Scientist: The target is a DUF1573 domain-containing protein from Lutibacter, with this sequence: MKKQILFSIALFTLIFTACEKKASAKINTTNIETAKERDAKLSLGAPIIEFDQKEYDFGTVTEGEKVQGVFKVTNSGKVDLIITSVKPSCGCTTPEYTKEAIAPGATGEIKFEFNSANRVGKQNKSITVKSNAEKNTEVIRLKGTVIAKS

The starting nanobody, numbered sequentially along its chain, is: QVQLQESGGGLVQTGGSLRLSCKASGRLSDFNFLAWSRQAPGKQREFVASIFPDDDDTYYSGSVKGRFTVSRDNAKETVYLQMNDLKPEDSAVYYCAAHLRRPSLGSGRPRYYWGRGTQVTVSS

Predicted starting complex, target first:
């Protein structure tokens, strides 16, 4: 009677659940920063840029109308957020943005004006946002439909 | 939907103190942070202070640092703003705000909510 050989391969499944939280230690100093205090601040990571929405839908407008809107920006990190540039994909879009540092938990804005003149049809315009955030480049979008004058 | 209710505003003399409360409709642990902002007539809304509930990290604008203290009480689902050494330029409507946690990378949900505000008036 031949024995059946069962090969049991022990599968080592390493489940790494990386729910990484930033270090909680906060140094509130009023004086000259020491090397240890600088190291602790660096360990807090970079600011985190978050948008209330990443697509602004202006619906339907008649060509020649100027569309104005706002993307709300929130710093959900623990380091001051600085927006360094805001670059539209098209000269038809003119952005303005918060130039001041955005503190942890504070909110800033990216305002825009879209000129719909000579742009009949569906629109999908990008705005590239650069900052000192950990993800330093974000793309937000403006979309809608422009209908002909008549 | 998150609801935030501010209270504790009123009239106070220069150099006085007030404590504002912001009661949240959910657990404070559901938020990444809560914040206080203020808006005086004819001015833009400005950041005052924030608190991150996980570790009680706090942040202050330069104009209030050293005079204001933000804190929380998880049992009451409430964030406080203790305002000391009040000045006429602190007169404003004070708003509480909360930023929801985002455990997944979803989009489209509102993540930032505001209360109705409470008036603070500092007389000279």
């Amino acid at each position: 009677m031949k024995k059946q050989i069962l090969f049991s391969i022990a599968l080592f499944t390493l489940i790494f659940t990386a729910c990484e939280k930033k270090a909680s230690a906060k140094i509130n100093t009023t004086n000259i920063e020491t090397a240890k205090e600088r190291d602790a601040k660096l360990s807090l990571g970079a600011p985190i840029i978050e948008f209330d929405q990443k697509e602004y839908d202006f619906g339907t407008v008649t060509e020649g109308e100027k569309v104005q809107g706002v993307f709300k920006v929130t710093n959900s990190g623990k380091v001051d957020l600085i927006i360094t540039s805001v670059k539209p994909s098209c000269g038809c879009t003119t952005p303005e943005y918060t130039k001041e540092a955005i503190a942890p938990g504070a909110t800033g804005e990216i305002k825009f004006e879209f000129n719909s003149a000579n742009r009949v049809g569906k629109q999908n315009k990008s705005i590239t946002v650069k900052s000192n955030a950990e993800k330093n480049t974000e793309v937000i979008r403006l979309k809608g439909t422009v209908i002909a004058k008549s | 939907q998150v609801q935030l209710q501010e209270s504790g505003g009123g009239l106070v003399q220069t150099g006085g103190s007030l404590r504002l409360s912001c009661k949240a409709s959910g657990r404070l642990s559901d938020f990444n942070f809560l914040a206080w902002s203020r808006q005086a007539p004819g001015k833009q809304r400005e950041f005052v202070a924030s608190i991150f509930p996980d570790d009680d990290d706090t942040y202050y604008s330069g104009s209030v640092k050293g005079r204001f203290t933000v804190s929380r009480d998880n049992a009451k689902e409430t964030v406080y703003l203790q305002m000391n050494d009040l000045k006429p330029e602190d007169s404003a409507v004070y708003y509480c705000a909360a930023h929801l946690r985002r455990p997944s990378l979803g989009s489209g949900r509102p993540r930032y909510y505001w209360g109705r505000g409470t008036q603070v008036t500092v007389s000279s």

All structures and binding effects discussed here are computed predictions, not measurements.

In CDR2, the binder's F52 rests against the target's K78 and P104. How does F52P alter the interaction?

Colleague: The predicted interaction is greatly diminished, so F52 stays. No reliable bound arrangement emerges. Proline probably cannot replace the ring's broad contact, and it may also distort the CDR2 backbone.

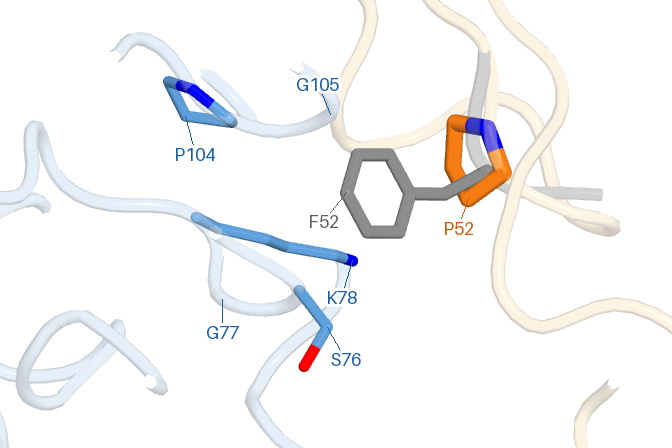
F52P laid onto the earlier design's pose near target S76, G77, K78, P104 and G105, with the old side chain gray, the new one orange and target residues blue. These views use one predicted model apiece and draw its polar contacts as dashes; the description keeps to bonds found in a majority of the models.

Scientist: The binder's S50, also in CDR2, hydrogen-bonds to the backbone of target P104. Briefly, what does S50L do to binding?

Colleague: It impairs predicted binding. The nanobody adopts a different pose, with leucine against target N132. Leucine is larger and has no hydroxyl, which may make the original fit untenable.

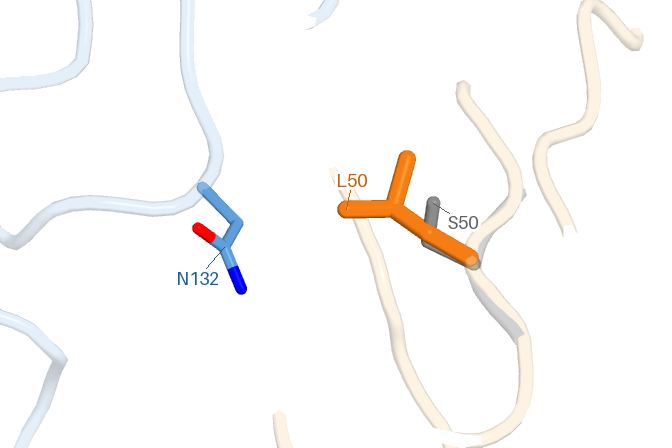
S50L with target N132, the old binder laid onto the new pose.

Scientist: Y59 in the binder's CDR2 also lies against target K78 and P104. Is Y59L enhancing, neutral or detrimental for affinity?

Colleague: Strongly detrimental, by prediction, and the binder's placement becomes uncertain. A flat ring can cover both a proline and the hydrocarbon stem of a lysine, which a shorter, branched leucine probably does poorly.

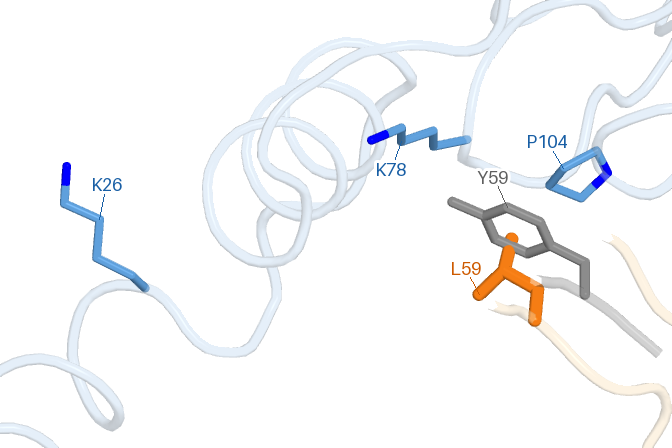
Y59L with target K26, K78 and P104.

Scientist: Back to the binder's S50 and its bond to the target's P104 backbone. Which label fits S50N: beneficial, detrimental or neutral?

Colleague: Detrimental in the predictions, by a wide margin, with no dependable pose. Asparagine can form hydrogen bonds, so polarity alone seems insufficient. Taken with leucine, this suggests that serine's small size matters.

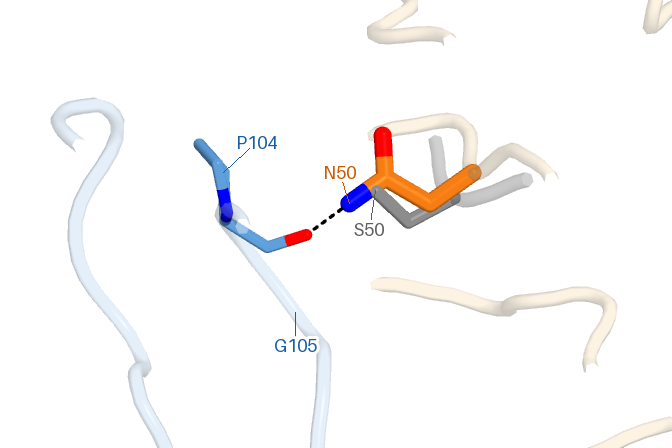
S50N with target P104 and G105.

Scientist: In CDR3, the binder's Y112 hydrogen-bonds to target T107. Does Y112F give better affinity than the best design so far?

Colleague: No, predicted affinity is poorer. The pose shifts, and the phenylalanine leans on target T74. The hydroxyl bond is gone, but this variant alone cannot separate that loss from the ring's new placement.

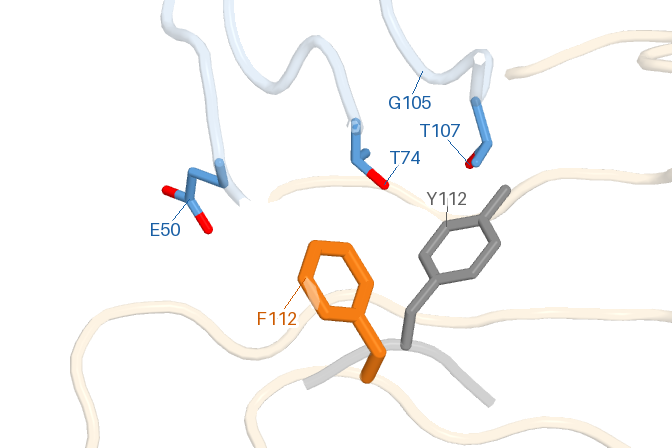
Y112F with target E50, T74, G105 and T107.

Scientist: The binder's D57 in CDR2 lies against target K78 and forms a salt bridge with it. What happens to the interaction with D57N?

Colleague: It is predicted to be essentially unaltered, and the replacement is not kept. Asparagine only grazes target L44, while the binder's D54 gains a salt bridge to K78. That neighbouring acid may compensate for the lost charge.

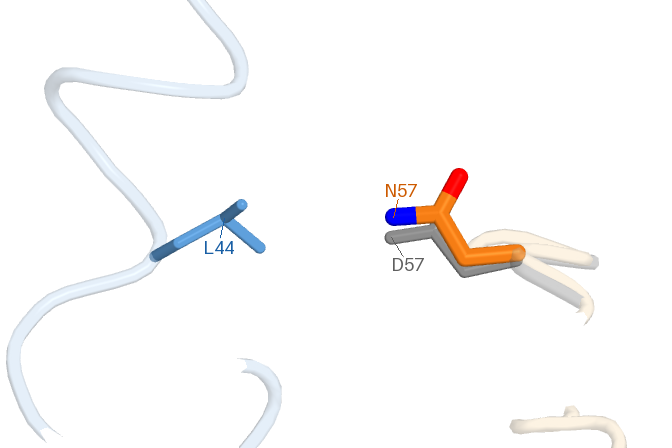
D57N with target L44, the old binder laid onto the new pose.

Scientist: In CDR1, the binder's N32 hydrogen-bonds to the backbone of target S76. What about N32Y and binding?

Colleague: Predicted binding is badly impaired, and no convincing complex forms. A rigid aromatic ring may be unable to fit here while preserving that backbone bond.

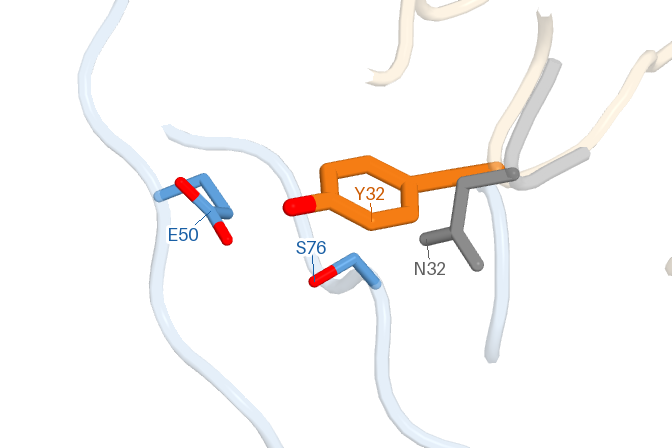
N32Y with target E50 and S76.

Scientist: H99 in the binder's CDR3 hydrogen-bonds to target E50. How would you classify H99W?

Colleague: As highly detrimental to computed affinity, leaving the pose unresolved. Tryptophan can donate a hydrogen bond too, but its larger ring system probably crowds the site or misplaces the donor.

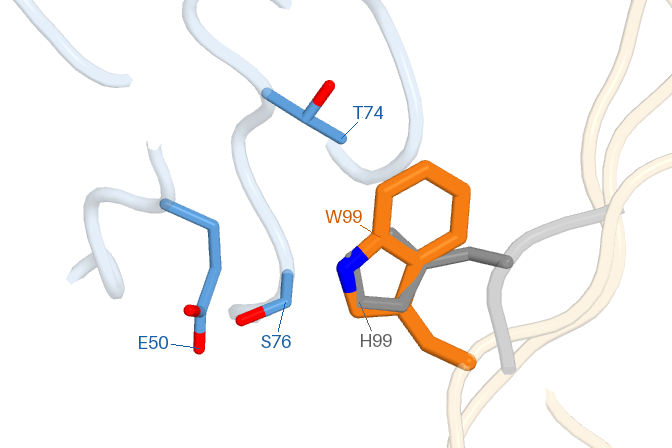
H99W with target E50, T74 and S76.

Scientist: The binder's R111, also in CDR3, forms a salt bridge with target E50. What label does R111P get?

Colleague: Detrimental, in the modelling. Proline makes no lasting contact with the target. The cost could come from the missing charge pair, the constrained loop backbone, or both.

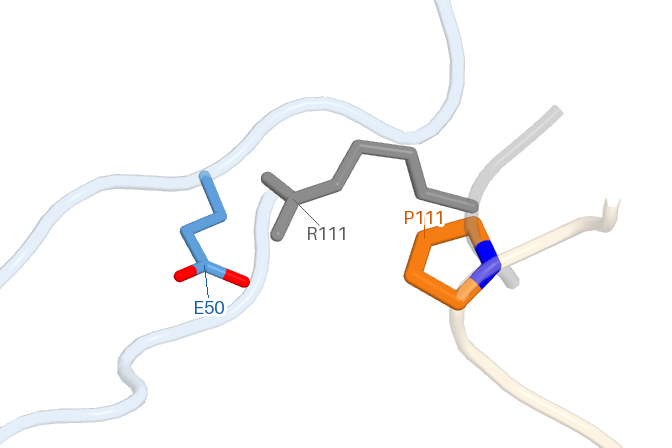
R111P with target E50.

Scientist: F33 in the binder's CDR1 nestles against target T74, S76 and G105. Does F33Y bind better than the best design so far?

Colleague: No, its predicted affinity is much poorer, and it has no trustworthy pose. Only a hydroxyl is added, which suggests a snug site with no room or bonding partner for it.

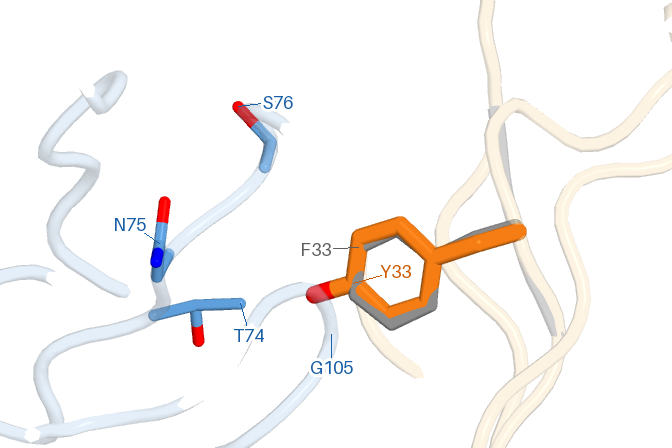
F33Y with target T74, N75, S76 and G105.

Scientist: Return to the binder's Y112, with its hydrogen bond to target T107. How does Y112T change the interaction?

Colleague: The predicted interaction is enhanced, and this variant becomes the best design so far. Threonine has no persistent target contact, so the contacts do not explain the gain. Both this replacement and Y112F lose the T107 bond, so that bond appears dispensable, and shedding the ring may be what helps.

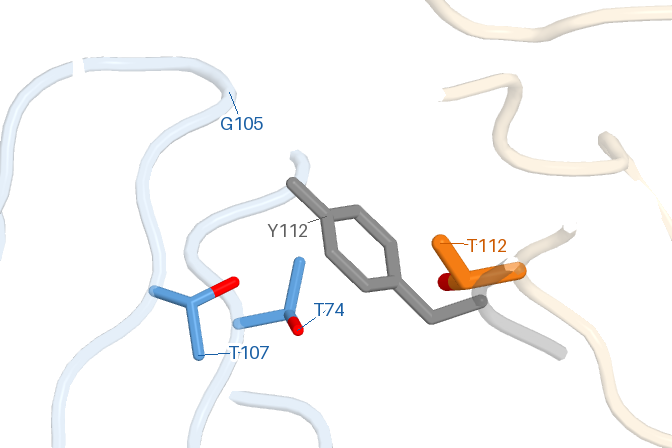
Y112T with target T74, G105 and T107.

Scientist: With Y112T carried forward, take the binder's A35 in CDR1, which just brushes target G105. What is the effect of A35Y on binding?

Colleague: It severely impairs predicted binding, with no credible docking, so alanine stays. A light contact need not mean spare room, and tyrosine probably collides with the target or nearby binder side chains.

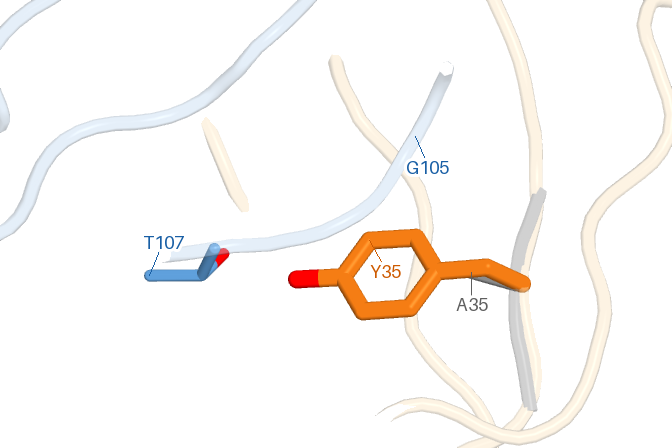
A35Y laid onto the earlier design's pose near target G105 and T107.

Scientist: Again the binder's N32, bonded to the target's S76 backbone. Is N32R enhancing, neutral or detrimental?

Colleague: Enhancing for predicted affinity, so N32R joins Y112T in the best design so far. Arginine keeps the S76 bond and reaches a target helix, where it lies against D39, forms a salt bridge with it and hydrogen-bonds to S43. Unlike tyrosine, it is flexible and positively charged, which likely suits this polar, acidic spot. The pose also shifts: the binder's P110 now contacts target E50, while R111 loses its salt bridge there.

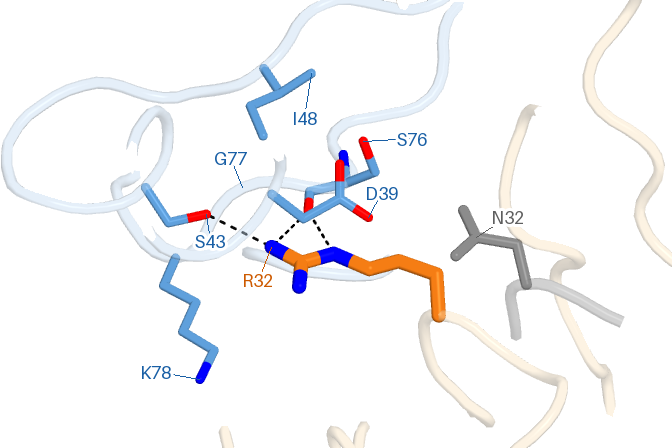
N32R with target D39, S43, I48, S76, G77 and K78.

Scientist: In that design, R109 in the binder's CDR3 hydrogen-bonds to the backbone of target D52. Which label suits R109F?

Colleague: Neutral, as predicted, and it is not adopted. Phenylalanine rests against D52 instead, so its surface contact may roughly offset the lost bond.

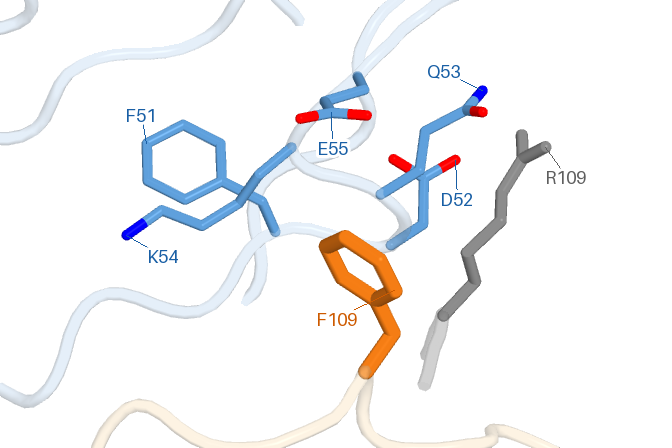
R109F with target F51, D52, Q53, K54 and E55.

Scientist: The binder's D55 in CDR2 forms a salt bridge with target K78. Does D55G improve on the affinity of the best design so far?

Colleague: No, predicted affinity is about equal, so D55 stays. Glycine has no stable target contact, and the binder's R32 loses its bond to target S43. However, the binder's F52 gains contact with target G105, and its D54 makes a backbone hydrogen bond to K78. These changes may cancel out.

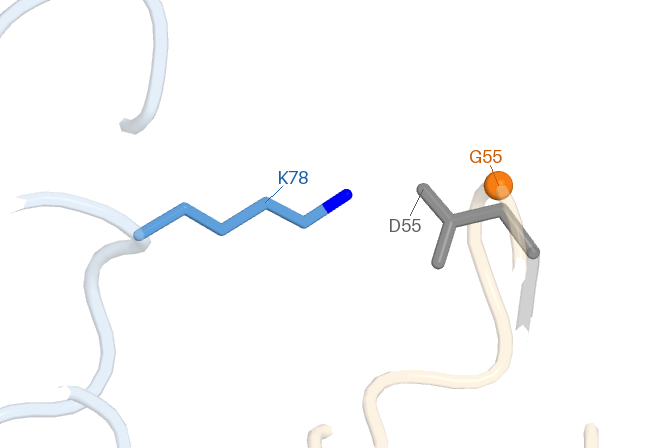
D55G with target K78.

Scientist: Which design comes out best overall?

Colleague: The one with N32R and Y112T, which has a confidently modelled interface and is predicted to bind far better than the start: QVQLQESGGGLVQTGGSLRLSCKASGRLSDFRFLAWSRQAPGKQREFVASIFPDDDDTYYSGSVKGRFTVSRDNAKETVYLQMNDLKPEDSAVYYCAAHLRRPSLGSGRPRTYWGRGTQVTVSS

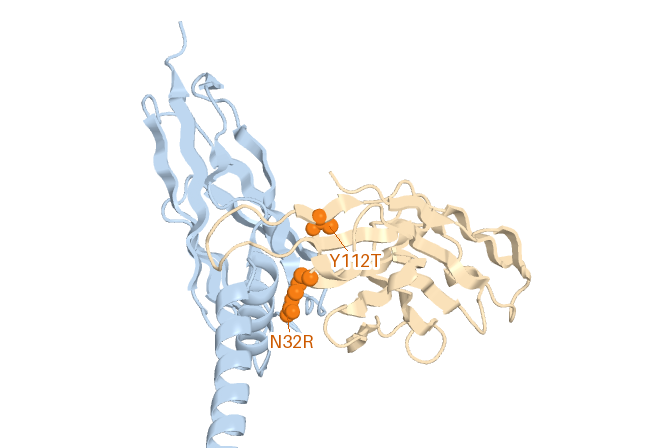
The whole final complex, with the target pale blue, the binder pale orange and the side chains that differ from the start as orange spheres.

Scientist: What does this target want from a binder?

Colleague: The predictions favor aromatic rings at binder positions 52 and 59, against target K78 and P104, and phenylalanine at 33, against target T74, S76 and G105. Framework F47 adds contact with target A103, G105 and A106, though it is untested. Among the residues tried, they favor a small serine at binder position 50 for the target's P104 backbone, histidine at 99 for target E50, and alanine at 35. Arginine suits binder position 32, linking the target's S76 backbone to D39 and S43, and threonine does better than either ring at 112.

The binder's D55, D57 and R109 each tolerate the single replacement tried, though removing both acids near target K78 is untested. The predictions argue against extra bulk at binder positions 33, 35, 50 and 99, tyrosine at 32, leucine at 59, and proline at 52 or 111.